# Mutating a minibinder against a small zinc finger protein

The binder covers a broad surface of a small CPxCG-related zinc finger protein from Haloprofundus. Part of that surface is a set of strands displaying aromatic and aliphatic side chains. Beside it lie hydrophobic patches on helices and loops, with charged residues around the rim.

Target sequence: MDPTTGAMDPKTKRQHECAIAVPRTERDAAVELIRDDILSELTEECPECGHYATLSTYEPTFFEGRDPEKISVAFTCPSCEWPIGLNL

The starting binder has 66 residues and three helices: SEFEWTPEHEEMMQKMMEEFIEEYAEEKGMSPEQQEKFKSKFANNPKQQKIWKKIFEALIKKFGKQ

Co-folded model of the target and the binder:
């Protein structure tokens, strides 16, 4: 089992490592995009309790993460508060 | 503009998911034991992984440098 099959040069790998770089001025829009464009199209059972709902109905909760330069948001299941979220 | 999921995307998604899990657990005041159970539920739940992958793909398409 040889891990060399993904042999990108180091510069290209660094670019891919930073594939998600949300500018500070676009972070609120990214949160809205997640809810409005992504979660609104997902109707799934909560992974924890099985509550069946469109995920855009999950309530957003903002919190302070480790990096104050990022936005930390959790979209929580309305039944059991299981979170789906990101630090951007 | 065509998106192709790569092993590097998988690693980044897992890293971001782990970072969220840790920071959320701290916000909720979870003990180290509670955190490990919480992380295990994320890692071992295909539905959670599927949802996260969809979110991550959309973010890359919108905000990725490529």

Every structure and binding effect here is a computed prediction, not an experimental finding. Each variant is built on the best design so far, called the baseline, and all mutations are in the binder.

## Glutamate 23 to aspartate

What does a shorter acid do in helix 1? Predicted affinity holds steady, and the baseline stays. Glu23 hydrogen-bonds to the target's Asn87 and Arg66 backbone. Asp23 keeps the Asn87 bond but trades the backbone bond for a salt bridge with Arg66, apparently an even exchange.

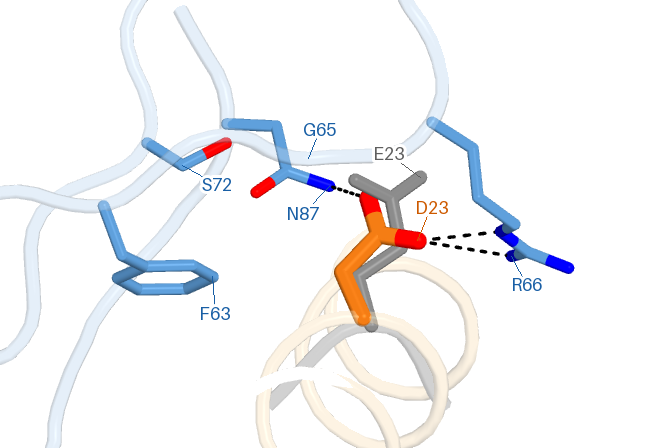
Glutamate 23 to aspartate near target Arg66 and Asn87, with the old side chain gray, the new one orange and target residues blue. These views use one predicted model apiece and draw its polar contacts as dashes; a bond that most other predictions lack is treated as absent in the text.

## Glutamine 48 to phenylalanine

How does an aromatic ring fare here in helix 3? The variant outperforms the baseline in silico and replaces it. Gln48 touches the target's Pro47 and hydrogen-bonds to its Trp82. Phe48 rests against both and reaches target Ile84, suggesting that this patch favors nonpolar contact. Elsewhere, binder Lys28 gains a salt bridge to target Glu81, while binder Lys47 loses one to target Glu45.

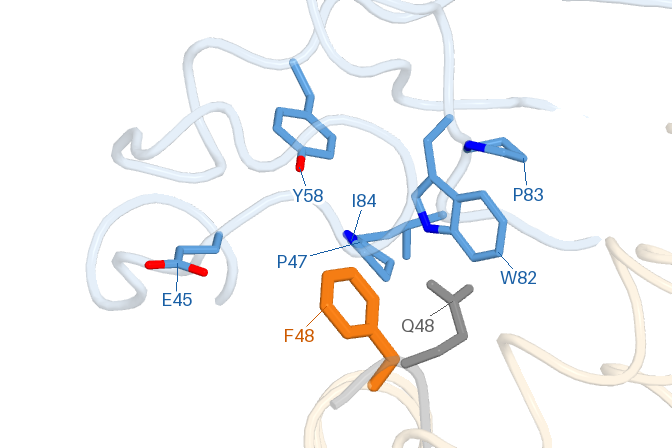
Glutamine 48 to phenylalanine beside target Pro47, Trp82 and Ile84.

## Alanine 58 to isoleucine, phenylalanine 63 to arginine, glycine 64 to phenylalanine

What happens when the end of helix 3 and the following loop change together? The modelled interaction gets weaker, so the mutations are dropped. The binder shifts, and Ile58 leaves the target's Leu33 for its Glu41 and Leu42. Binder Phe63 lay against target Val22, Glu26 and Ala30, whereas neither Arg63 nor Phe64 finds a lasting partner. Losing that ring may contribute, though no mutation is isolated.

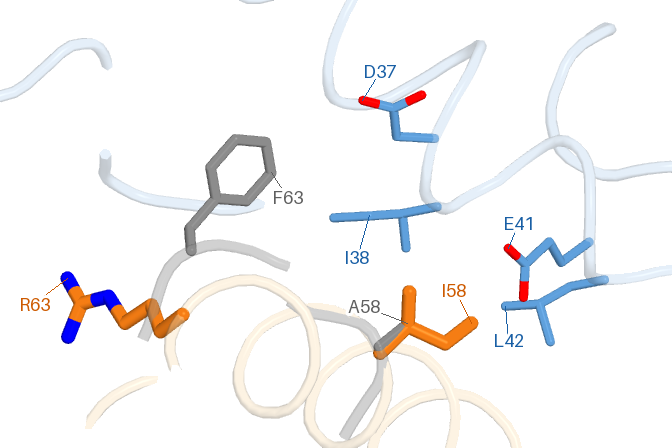
Alanine 58 to isoleucine and phenylalanine 63 to arginine, with the old binder overlaid on the new pose and target Ile38, Glu41 and Leu42 drawn.

## Lysine 65 to leucine

Does a hydrophobic residue in the tail matter? The variant ties in silico and is not kept. Lys65 grazes the target's Glu17, while Leu65 settles against its Cys18. The new contact brings no clear benefit.

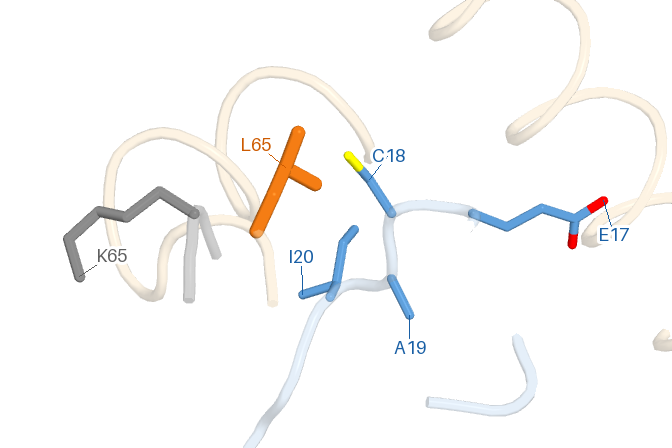
Lysine 65 to leucine near target Glu17 and Cys18.

## Lysine 54 to methionine

What does removing this charge from helix 3 do? Predicted affinity is about the same, so lysine stays. Met54 adds target Leu42 to the existing contact with target Ile38. Lysine's long carbon chain may already serve this patch adequately.

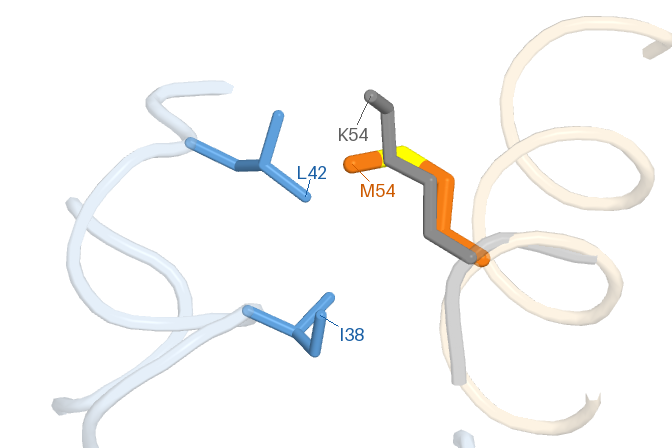
Lysine 54 to methionine beside target Ile38 and Leu42.

## Glutamate 23 to leucine, phenylalanine 42 to tyrosine, isoleucine 51 to tyrosine

How does one mutation in each helix play out? This variant underperforms in silico and is set aside. Leu23 cannot make glutamate's hydrogen bonds to target Arg66, Ser72 and Asn87. Tyr42 adds a bond to the target's Pro83 backbone, and the bulkier Tyr51 trades target Leu42 for Glu44. The net loss cannot be assigned to one change.

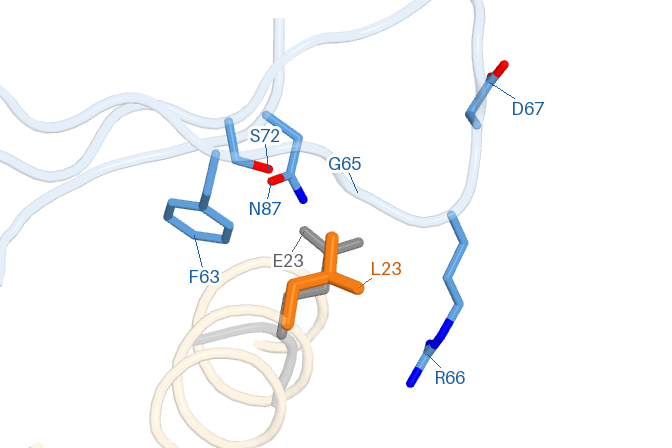
Glutamate 23 to leucine near target Arg66, Ser72 and Asn87.

## Phenylalanine 20 to methionine, phenylalanine 48 to proline, phenylalanine 63 to leucine

What follows from replacing these aromatic rings? Predicted affinity falls sharply, and the baseline stands. Binder Phe20 nestles among the target's Phe63, Ala74 and the stretch from Pro83 to Leu86; in a shifted pose, Met20 reaches only Gly85. Pro48 loses target Ile84 and may strain helix 3, while Leu63 moves to target Leu33. Any of these could contribute.

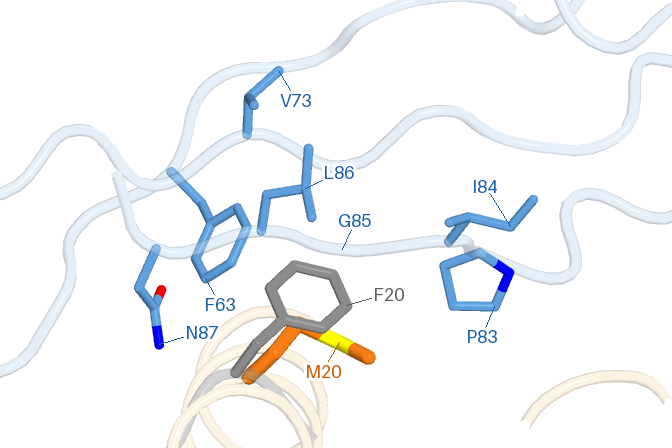
Phenylalanine 20 to methionine beside target Phe63 and the strand from Pro83 to Asn87.

## Histidine 9 to leucine, phenylalanine 20 to glutamine, phenylalanine 63 to valine

What about a polar residue at position 20, with changes near both ends? The modelled interaction gets much weaker, and the variant is discarded. It cannot be placed reliably on the target, so its contacts are unknown. Binder His9 had touched target Cys18, and both phenylalanines had covered largely nonpolar patches. Glutamine plausibly suits such a patch poorly, but its effect is not separable.

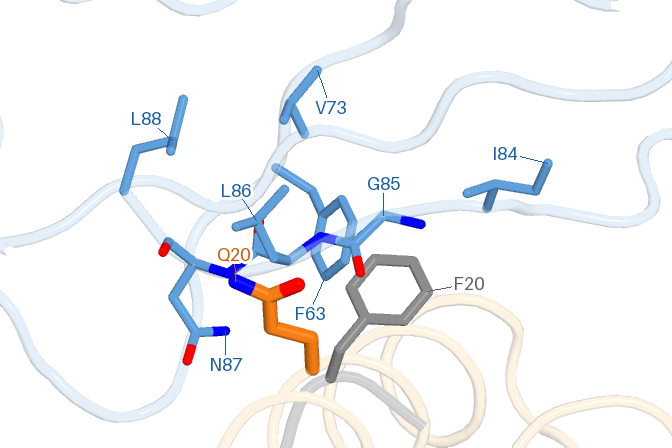
Phenylalanine 20 to glutamine, with the variant overlaid on the baseline's pose near target Phe63, Ile84 and Leu86.

## Glutamate 8 to proline, glutamate 19 to isoleucine, isoleucine 60 to valine

How do two fewer acids and a trimmed isoleucine fare? Predicted affinity falls, and none is carried forward. Pro8 gives up a salt bridge with target Arg14 and could disturb helix 1. Ile19 sits closer against target Asn87, and Val60 still meets target Ile20. The proline is a reasonable suspect, though untested alone.

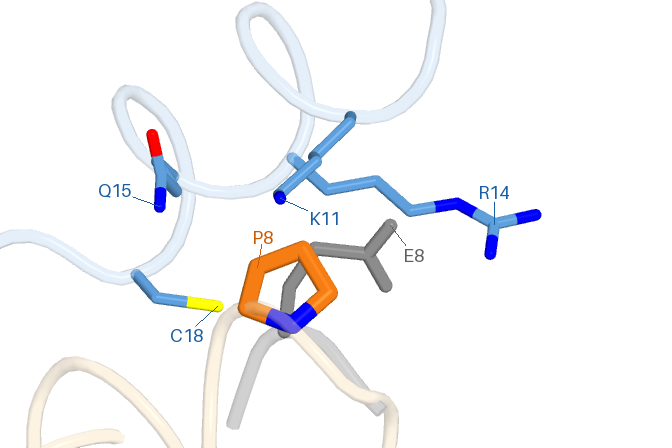
Glutamate 8 to proline near target Arg14 and Cys18.

## Glutamate 23 to aspartate, phenylalanine 48 to methionine, tryptophan 52 to histidine

What does aspartate do alongside two changes in helix 3? The modelled interaction gets stronger, making this the new baseline. Asp23 loses the bond to target Ser72 but forms a salt bridge with target Arg66. Met48 preserves the contacts with target Pro47, Trp82 and Ile84. Where Trp52 simply leaned on target Gly85, His52 hydrogen-bonds to its backbone and touches target Ile84. Aspartate alone was neutral in the starting design, which hints at helix 3, but the credit belongs to the combination.

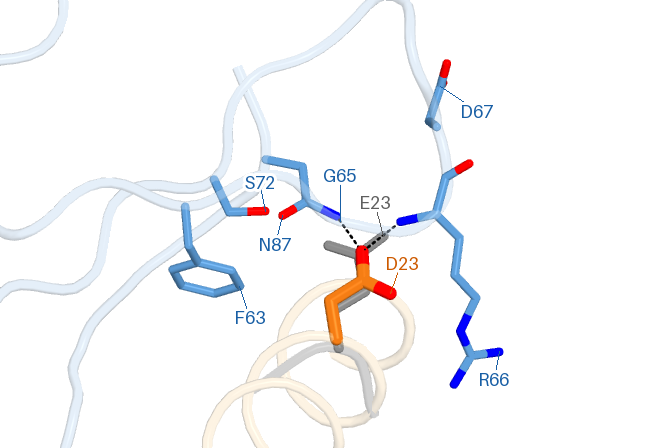
Glutamate 23 to aspartate beside target Gly65, Arg66 and Asn87.

## Phenylalanine 63 to tyrosine

Does a hydroxyl on this helix 3 ring matter? The variant performs like the baseline in silico and is not adopted. Tyr63 retains target Val22, Glu26 and Ala30 and adds Pro23. Either ring seems able to cover this patch.

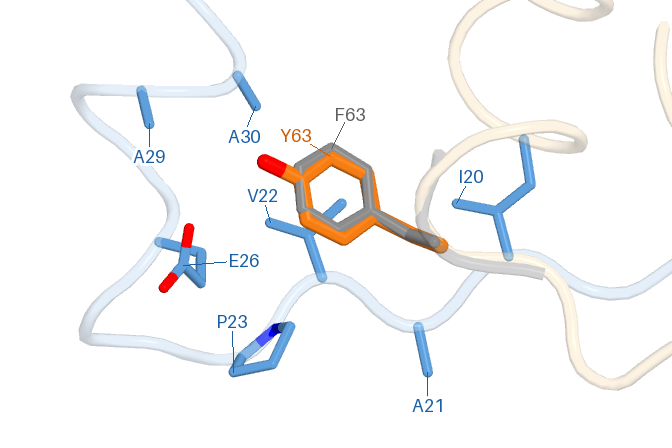
Phenylalanine 63 to tyrosine near target Val22, Pro23, Glu26 and Ala30.

## Phenylalanine 42 to tyrosine

And the same substitution in helix 2, on its own? Predicted affinity rises, and Tyr42 joins the baseline. The ring stays against the target's Trp82 and now also meets Pro83, hydrogen-bonding to its backbone. That bond probably explains the gain, even though binder His52 loses its bond to target Gly85. The earlier loss with Tyr42 therefore likely came from its companion mutations or the different background.

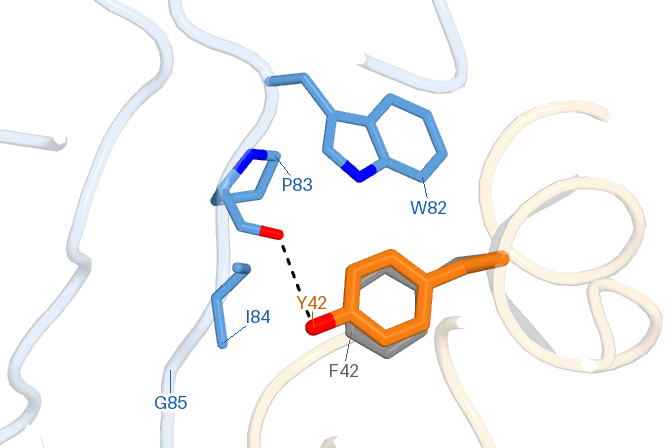
Phenylalanine 42 to tyrosine beside target Trp82 and Pro83.

## Phenylalanine 63 to tyrosine, with Tyr42 in place

Does the new background change the answer? Predicted affinity is again essentially unchanged, so phenylalanine remains. Tyr63 picks up target Pro23 as before, while binder Ala58 and Lys62 slip away from target Leu33.

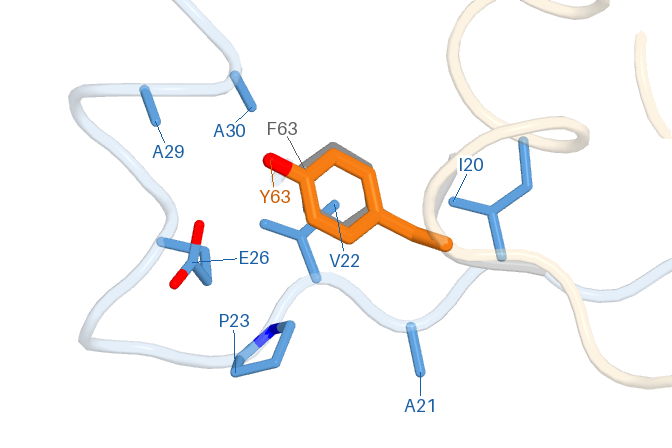
Phenylalanine 63 to tyrosine among target Val22, Pro23, Glu26 and Ala30.

## Glutamate 19 to serine

What does a small polar residue do here in helix 1? The modelled interaction stays level, and the baseline holds. Glu19 only brushes target Arg66 and Asn87, whereas Ser19 hydrogen-bonds to Asn87. If the site is exposed, that bond may merely replace one with water.

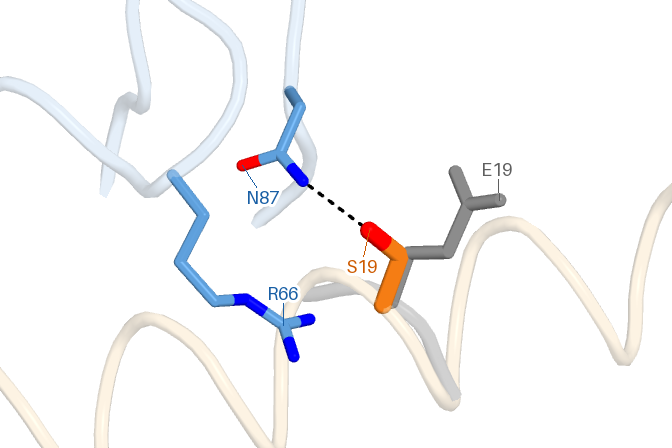
Glutamate 19 to serine near target Arg66 and Asn87.

## Glutamate 8 to lysine, glutamate 22 to leucine, aspartate 23 to alanine

How much do these helix 1 acids matter? Predicted affinity hardly moves, and the variant is not kept. Lys8 abandons the salt bridge to target Arg14 and touches target Cys18. Leu22 and Ala23 lose their salt bridges to target Arg66, but binder Glu26 forms one, perhaps compensating. Lost polar bonds at positions 8 and 23 are thus unlikely to explain the earlier setbacks by themselves.

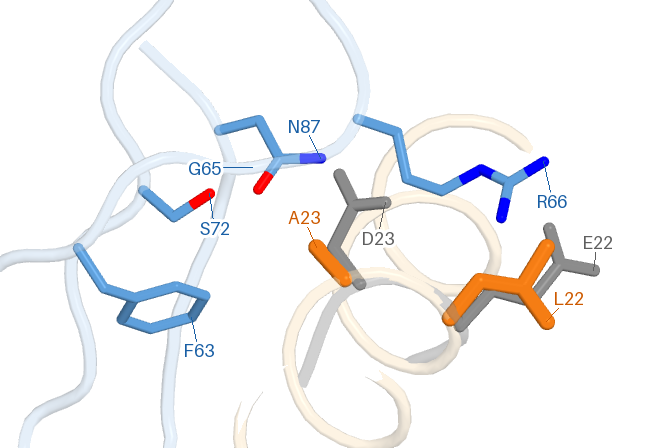
Aspartate 23 to alanine and glutamate 22 to leucine near target Arg66 and Asn87.

## Glutamate 26 to arginine

What does reversing a nearby charge do? The result is a draw in silico, leaving the baseline in place. Binder Glu26 only skims target Arg66, and Arg26 makes no persistent contact. With binder Glu22 and Asp23 already engaging Arg66, this position seems to have little to do.

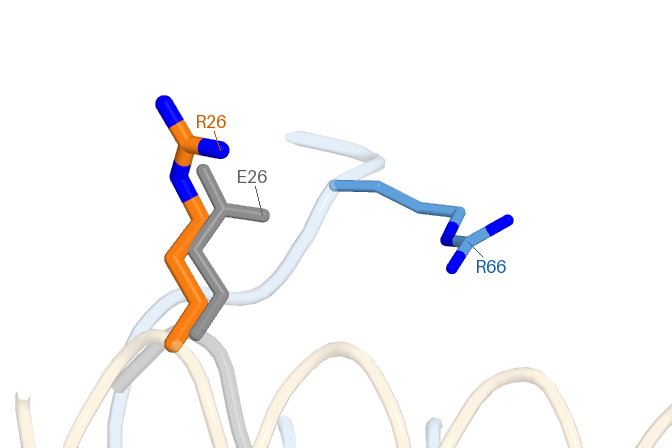
Glutamate 26 to arginine with target Arg66 drawn.

## Phenylalanine 38 to histidine, asparagine 45 to aspartate, isoleucine 60 to threonine

How do more polar residues fare at these sites? The variant underperforms in silico and is dropped. In helix 2, His38 keeps target Trp82 but loses Pro83. Asp45, in a loop, sits closer against target Pro47. In helix 3, Thr60 loses target Cys18 and scarcely reaches target Ile20. Reduced hydrophobic contact is a plausible cause, though the mutations are not separated.

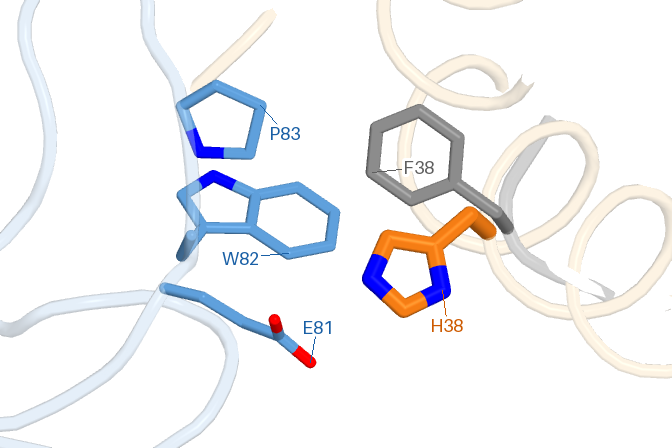
Phenylalanine 38 to histidine beside target Trp82 and Pro83.

## The final design

The best design carries glutamate 23 to aspartate, phenylalanine 42 to tyrosine, glutamine 48 to methionine (by way of phenylalanine) and tryptophan 52 to histidine. It far outperforms the start in silico, with a confidently predicted interface.

Final sequence: SEFEWTPEHEEMMQKMMEEFIEDYAEEKGMSPEQQEKFKSKYANNPKMQKIHKKIFEALIKKFGKQ

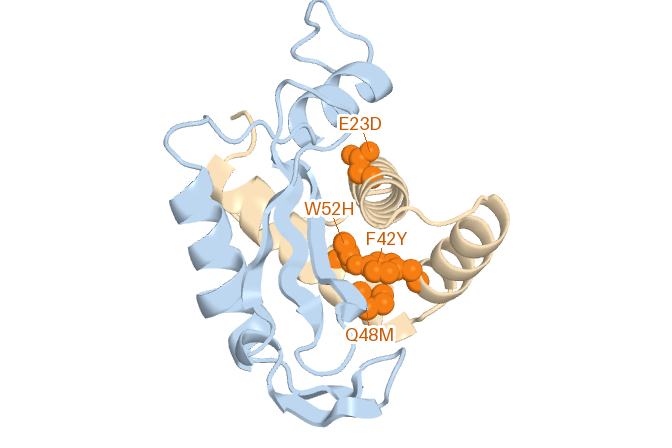
The final complex, with the target pale blue, the binder pale orange and side chains that differ from the start as orange spheres.

## What this target wants

The predictions favor hydrophobic coverage of the target's strand from Trp82 to Leu86. Binder Phe20 and Phe38 supply rings there, and position 48 suits phenylalanine or methionine. Tyrosine is favored at position 42, where it can bond to the target's Pro83 backbone. His52 belongs to a favorable combination, but its own role is unresolved.

Along helix 3, the models place binder Ile51, Ile55, Phe56, Leu59 and Ile60 against nonpolar target residues, including Ile20, Ile34, Ile38 and Leu55. Binder position 63 accepts phenylalanine or tyrosine beside target Val22 and Ala30.

The rim is more forgiving: the binder's acids near target Arg66 appear partly interchangeable, and extra contacts from positions 19, 54 and 65 bring no clear predicted gain. The predictions argue against prolines in the helices, non-aromatic residues at binder positions 20 and 63, and more polar ones at 38 and 60, although all these warnings come from variants with several mutations.